The nanobody studied here covers a run of neighboring strands on a pentapeptide repeat-containing protein from Streptomyces. Hydrophobic side chains fill the middle of this surface, and the loops around it are largely acidic. All structures and binding effects below are computed rather than measured, so they may be mistaken.

Target: MLDDVLFEGCKLDFTTFEKVRATGPVAFISCVLTEATFTDCDLSDAVFTDCTLRLTEFGAGRYRNTDFRENDLSQICGVANLAKVRIDPGQQSALAEALVNELDITIGDD

Starting nanobody: EVQLVESGGGLVQAGGSLRLSCVASGITFGDHAQAWYRQPPGNERDWVATIVRDRTFYADSVKGRFTVSRDNAKNTLYLQMNSLEPEDTATYYCWDHRNSIWGQGTLVTVSS

Numbering is sequential along each chain, not by an antibody scheme. At the start, the binder's CDR2 lies across the target's L6, P25, A27, I29 and V47. Binder Y37, T50 and H97 hydrogen-bond to target E8, while CDR1 and CDR2 reach the charged patch of target D67, R69 and E70.

## Mutant 1: positions 33 and 98

Changing A to L at position 33 in CDR1 and R to A at position 98 in CDR3 is predicted to impair binding severely. Binder A33 rests against target I29, and R98 grazes target D50. The mutant has no reliable placement. Leucine may crowd I29, but either substitution could be responsible.

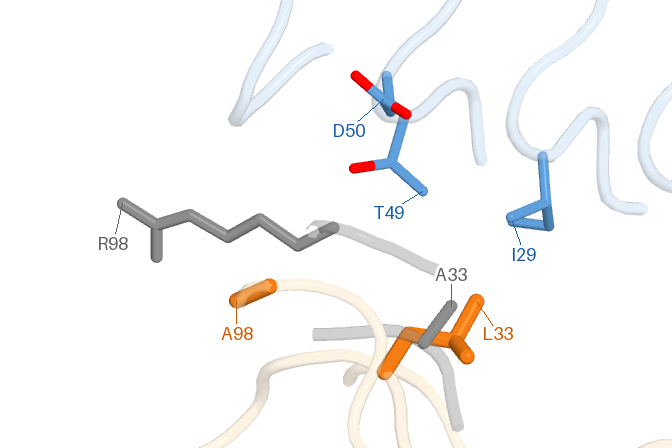
Positions 33 (A to L) and 98 (R to A) with target I29, T49 and D50, showing old side chains in gray, new ones in orange and target residues in blue. The close-ups each come from a single predicted structure, whose polar contacts are dashed; the discussion ignores those that don't recur across predictions.

## Mutant 2: position 100

S to Q at position 100 leaves predicted binding about the same. Neither side chain makes lasting contact from this CDR3 site, although binder W47 gains a hydrogen bond to target E8. The starting design remains the running best.

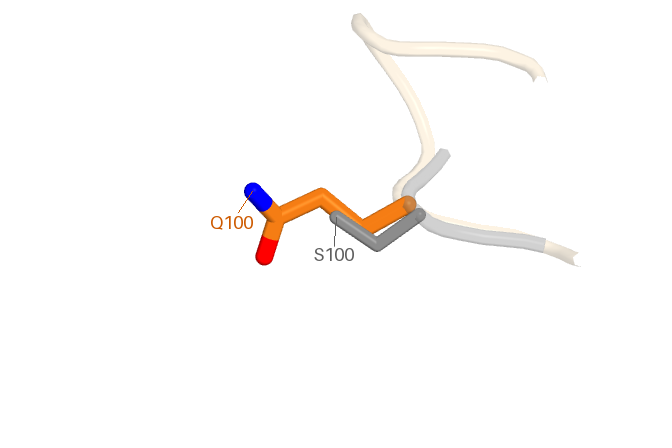
S to Q at position 100, with no target residue near enough to draw.

## Mutant 3: positions 50 and 52

With T to S at position 50 and V to W at position 52, both in CDR2, predicted binding is far weaker. Binder T50 touches target L6 and hydrogen-bonds to E8, while V52 meets target I29. No convincing complex emerges. Serine gives up a methyl group and tryptophan may be too bulky, but their effects cannot be separated.

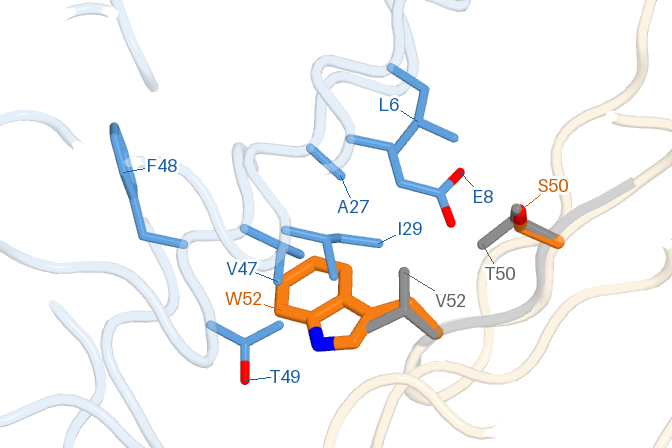
T to S at position 50 and V to W at position 52, laid onto the earlier pose near target L6, E8 and I29.

## Mutant 4: positions 31 and 53

D to S at position 31 in CDR1, plus R to P at position 53 in CDR2, is predicted to destabilize the complex greatly. Binder D31 forms a salt bridge with target R69, and R53 pairs with target D67 and E70. Neither replacement is charged, which may explain why the mutant finds no dependable pose.

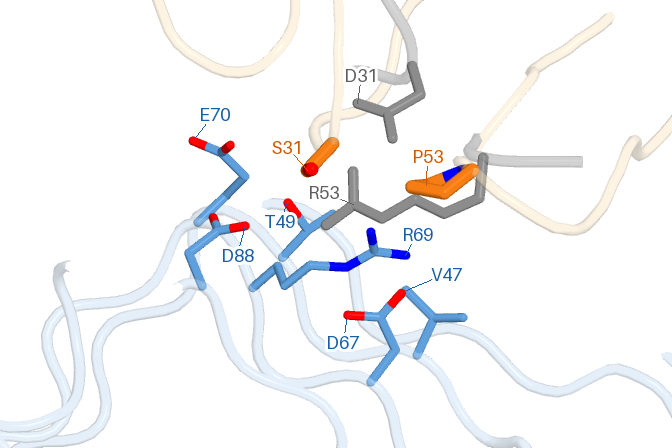
D to S at position 31 and R to P at position 53, near target D67, R69 and E70.

## Mutant 5: position 29

F to L at position 29 is predicted to improve binding. Neither residue steadily touches the target from this spot in CDR1. Binder W47 gains a hydrogen bond to target E8, but that also appears in mutant 2 without benefit, so the contacts leave the gain unexplained. This becomes the running best.

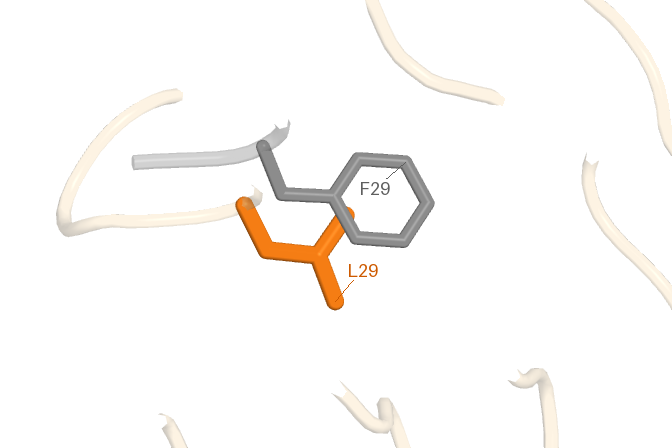
F to L at position 29, with no target residue close enough to show.

## Mutant 6: positions 31 and 57

Predicted binding is weaker with D to N at position 31 and F to Y at position 57 in CDR2. Neutral asparagine loses the salt bridge to target R69. Tyrosine keeps the ring's contacts with target L6, P25 and A27 but not D4, and binder R53 slips off target V47. Any of these losses could contribute.

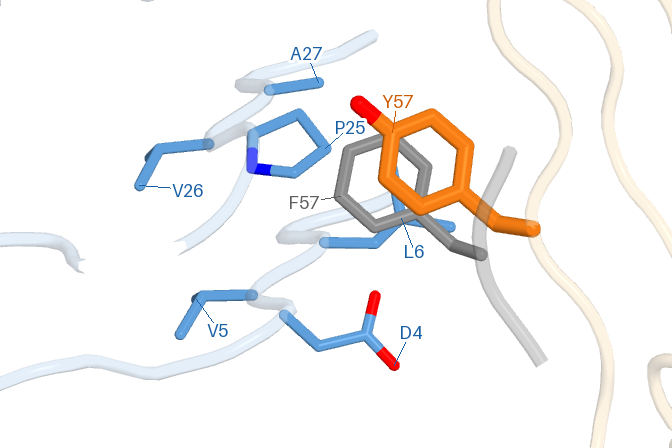
F to Y at position 57, beside target D4, L6, P25 and A27.

## Mutant 7: positions 50 and 55

T to R at position 50 with R to I at position 55 is predicted to diminish binding sharply. Binder T50 hydrogen-bonds to target E8, while R55, also in CDR2, lies against target V47 and bonds to the backbone of D45. The mutant cannot be placed with confidence. Arginine could complement E8 in charge yet be too long for the space, though isoleucine may share the blame.

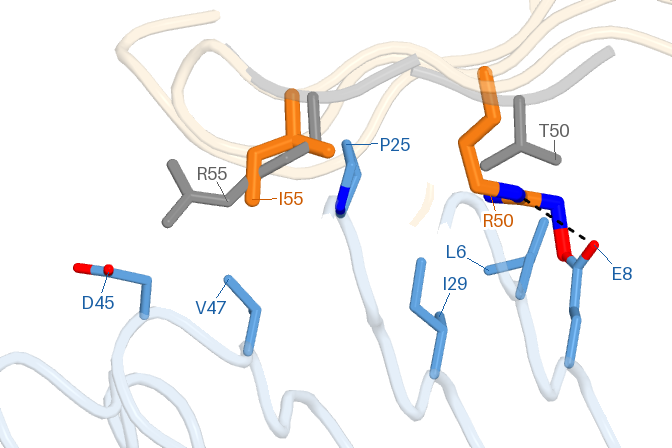
T to R at position 50 and R to I at position 55, with target L6, E8, D45 and V47.

## Mutant 8: positions 53 and 56

R to H at position 53 and T to K at position 56 make predicted binding much weaker. Binder R53 pairs with target D67 and E70, whereas T56, further along CDR2, only brushes target D4. The mutant's pose is uncertain. Shorter, mostly neutral histidine plausibly cannot sustain those salt bridges, but lysine's part is unknown.

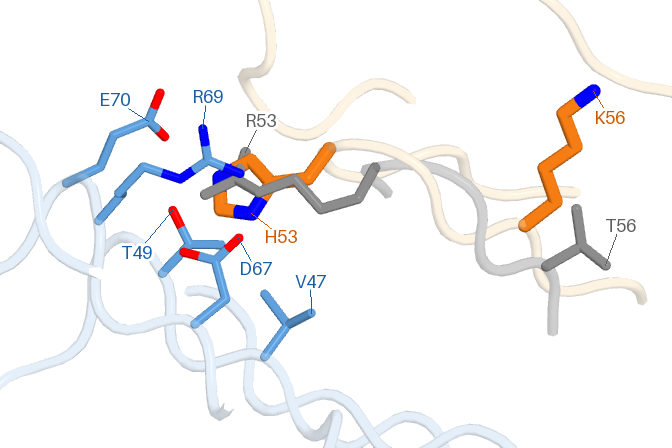
R to H at position 53 and T to K at position 56, with target V47, D67, R69 and E70.

## Mutant 9: position 33

A to G at position 33 is predicted to impair binding. Without alanine's methyl group, the contact with target I29 disappears. That loss, or glycine's extra flexibility, may be the cost in this version of CDR1. The running best is still mutant 5.

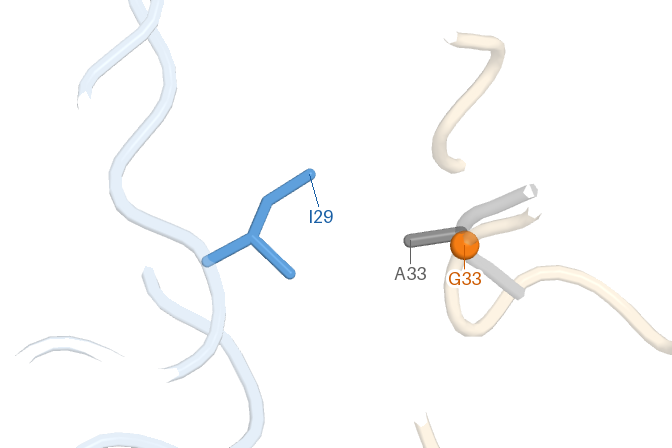
A to G at position 33, next to target I29.

## Mutant 10: position 55

R to L at position 55 is predicted to boost binding. Leucine gives up arginine's hydrogen bond to the backbone of target D45, keeps the contact with V47 and adds one with P25. A nonpolar side chain seems to suit these hydrophobic neighbors. The substitution is carried forward.

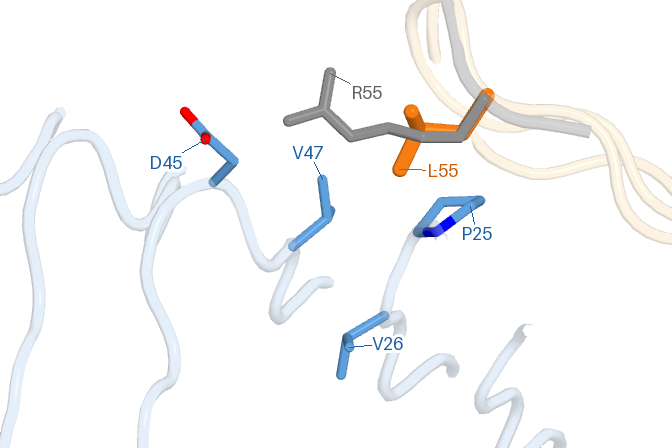
R to L at position 55, among target P25, V26, D45 and V47.

## Mutant 11: positions 33 and 34

Together, A to G at position 33 and Q to L at position 34 are predicted to stabilize the complex. Glycine only skims target I29 and T49, and position 34 has no lasting target contact before or after. Binder D31 loses its salt bridge to target R69, and H32 its hydrogen bond to E70, so these contacts do not explain the gain.

Since glycine alone fares worse in mutant 9, L34 may help by reshaping CDR1. However, it is never tried alone, and L55 is now present too. Both substitutions join the running best.

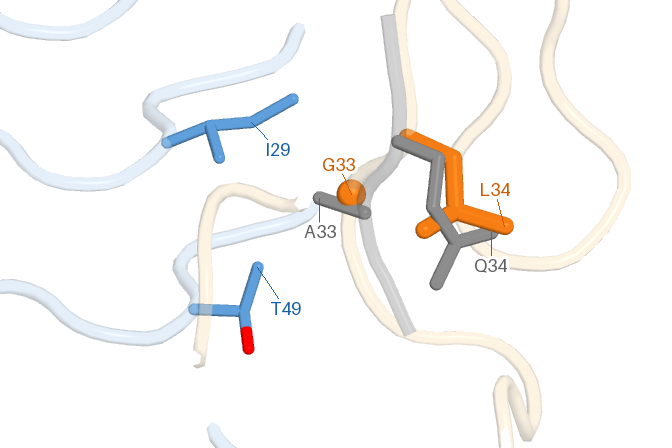
A to G at position 33 and Q to L at position 34, near target I29 and T49.

## Mutant 12: positions 53 and 55

Predicted binding is far weaker after R to P at position 53 and L to I at position 55. Binder R53 links to target D67, E70 and the backbone of R69, while L55 sits against target P25 and V47. No credible pose remains. Proline removes the charge and constrains the loop, though isoleucine's different branching could also matter.

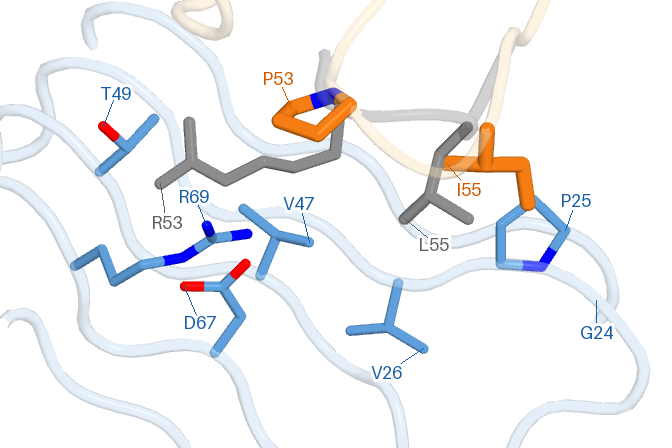
R to P at position 53 and L to I at position 55, laid onto the earlier pose near target P25, V47, D67 and R69.

## Mutant 13: position 98

R to Y at position 98 is predicted to diminish binding. In the running best, binder R98 now forms salt bridges with target D50 and E70. Tyrosine merely leans on D50, and a new hydrogen bond from binder R53 to target T49 does not compensate. This acidic edge appears to favor a positive charge.

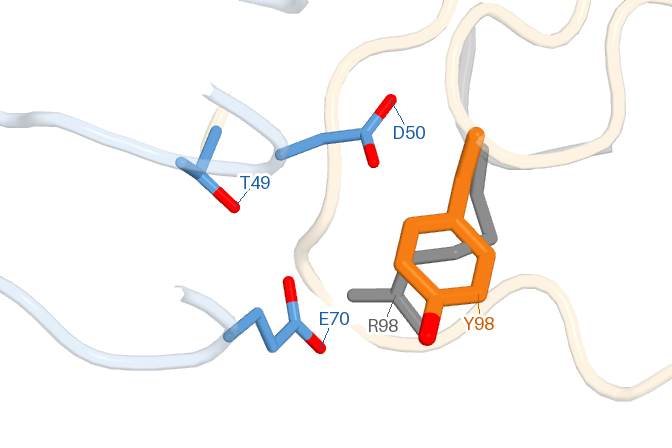
R to Y at position 98, with target T49, D50 and E70.

## Mutant 14: position 57

F to L at position 57 is predicted to destabilize the complex substantially. Leucine still reaches target D4, L6, P25 and A27 but misses V26. Elsewhere, binder R98 loses some contact with target E70, and binder D60 nears the like-charged target D3, despite new hydrogen bonds from binder R53 and Y58. A broad, flat ring probably fills this patch better.

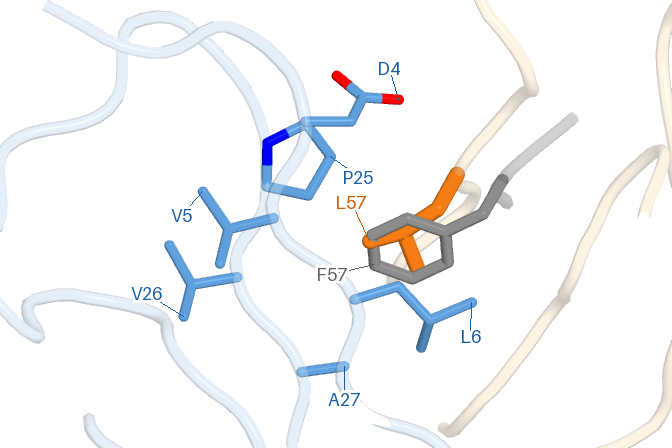
F to L at position 57, against target D4, L6, P25, V26 and A27.

## Mutant 15: position 55

With L to S at position 55, predicted binding is weaker. Serine stays beside target P25 but no longer reaches V47, suggesting that it is too small and polar to replace leucine.

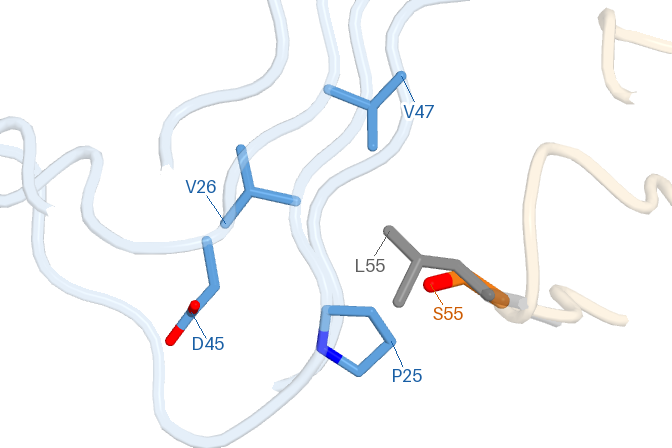
L to S at position 55, near target P25 and V47.

## Mutant 16: position 53

R to N at position 53 is predicted to impair binding heavily. Asparagine touches target V47 and hydrogen-bonds to D67, but the salt bridges to D67 and E70 vanish, along with the bond to the backbone of R69. This lone substitution points to arginine's charge and reach, consistent with the proline and histidine mutants.

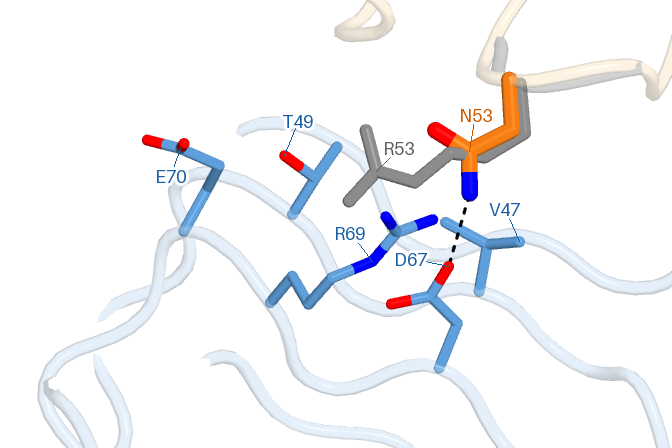
R to N at position 53, with target V47, D67, R69 and E70.

## Mutant 17: position 57

F to Q at position 57 leaves predicted binding much weaker. Glutamine hydrogen-bonds to the backbone of target D4 and still touches L6, but abandons P25, V26 and A27. Binder W47 also loses contact with target L6. The polar bond seems a poor trade for the ring's coverage.

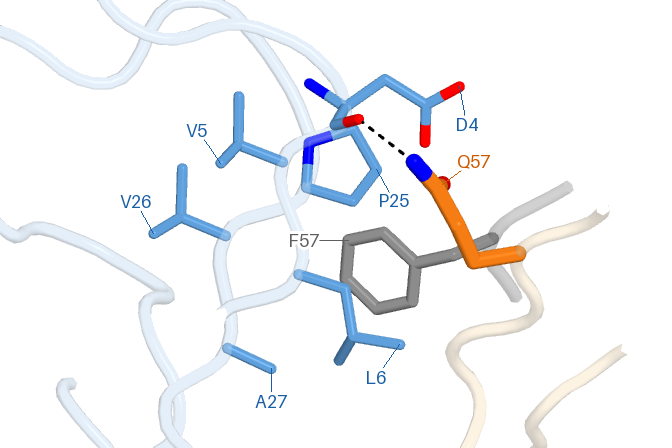
F to Q at position 57, by target D4, L6, P25, V26 and A27.

## What this target wants

The overall best is mutant 11, with a confidently modelled interface and far stronger predicted binding than the start. It carries F to L at position 29, A to G at position 33, Q to L at position 34 and R to L at position 55.

Final nanobody: EVQLVESGGGLVQAGGSLRLSCVASGITLGDHGLAWYRQPPGNERDWVATIVRDLTFYADSVKGRFTVSRDNAKNTLYLQMNSLEPEDTATYYCWDHRNSIWGQGTLVTVSS

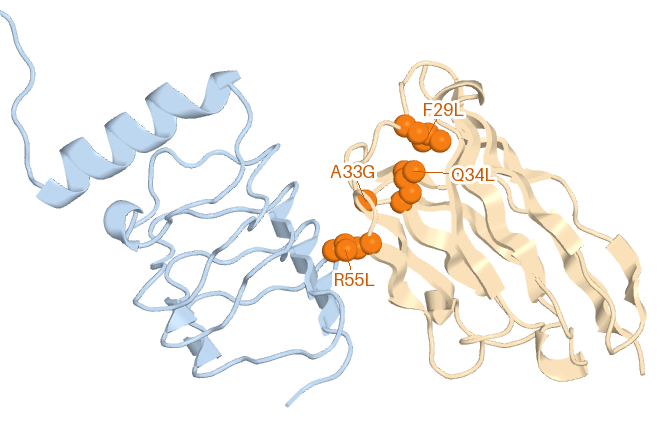
The final complex, with the target in pale blue, the binder in pale orange and side chains that differ from the start as orange spheres.

The predictions favor a hydrophobic center flanked by positive charge. Binder position 57 does best with phenylalanine spread over target L6, P25, V26 and A27, and position 55 with leucine against target P25 and V47. Arginine is preferred at position 53, facing target D67 and E70, and at position 98, facing target D50 and E70.

Binder Y37, T50 and H97 supply hydrogen bonds to target E8, while W47 and V52 cover target L6 and I29, though none of these is changed alone. In CDR1, the predictions favor L29 and the pairing of G33 with L34, for reasons the contacts leave open.

They argue against removing either arginine, replacing the ring at position 57 or shrinking position 55 to serine. Bulkier residues at positions 33, 50 and 52 also look risky, although that evidence comes only from paired substitutions.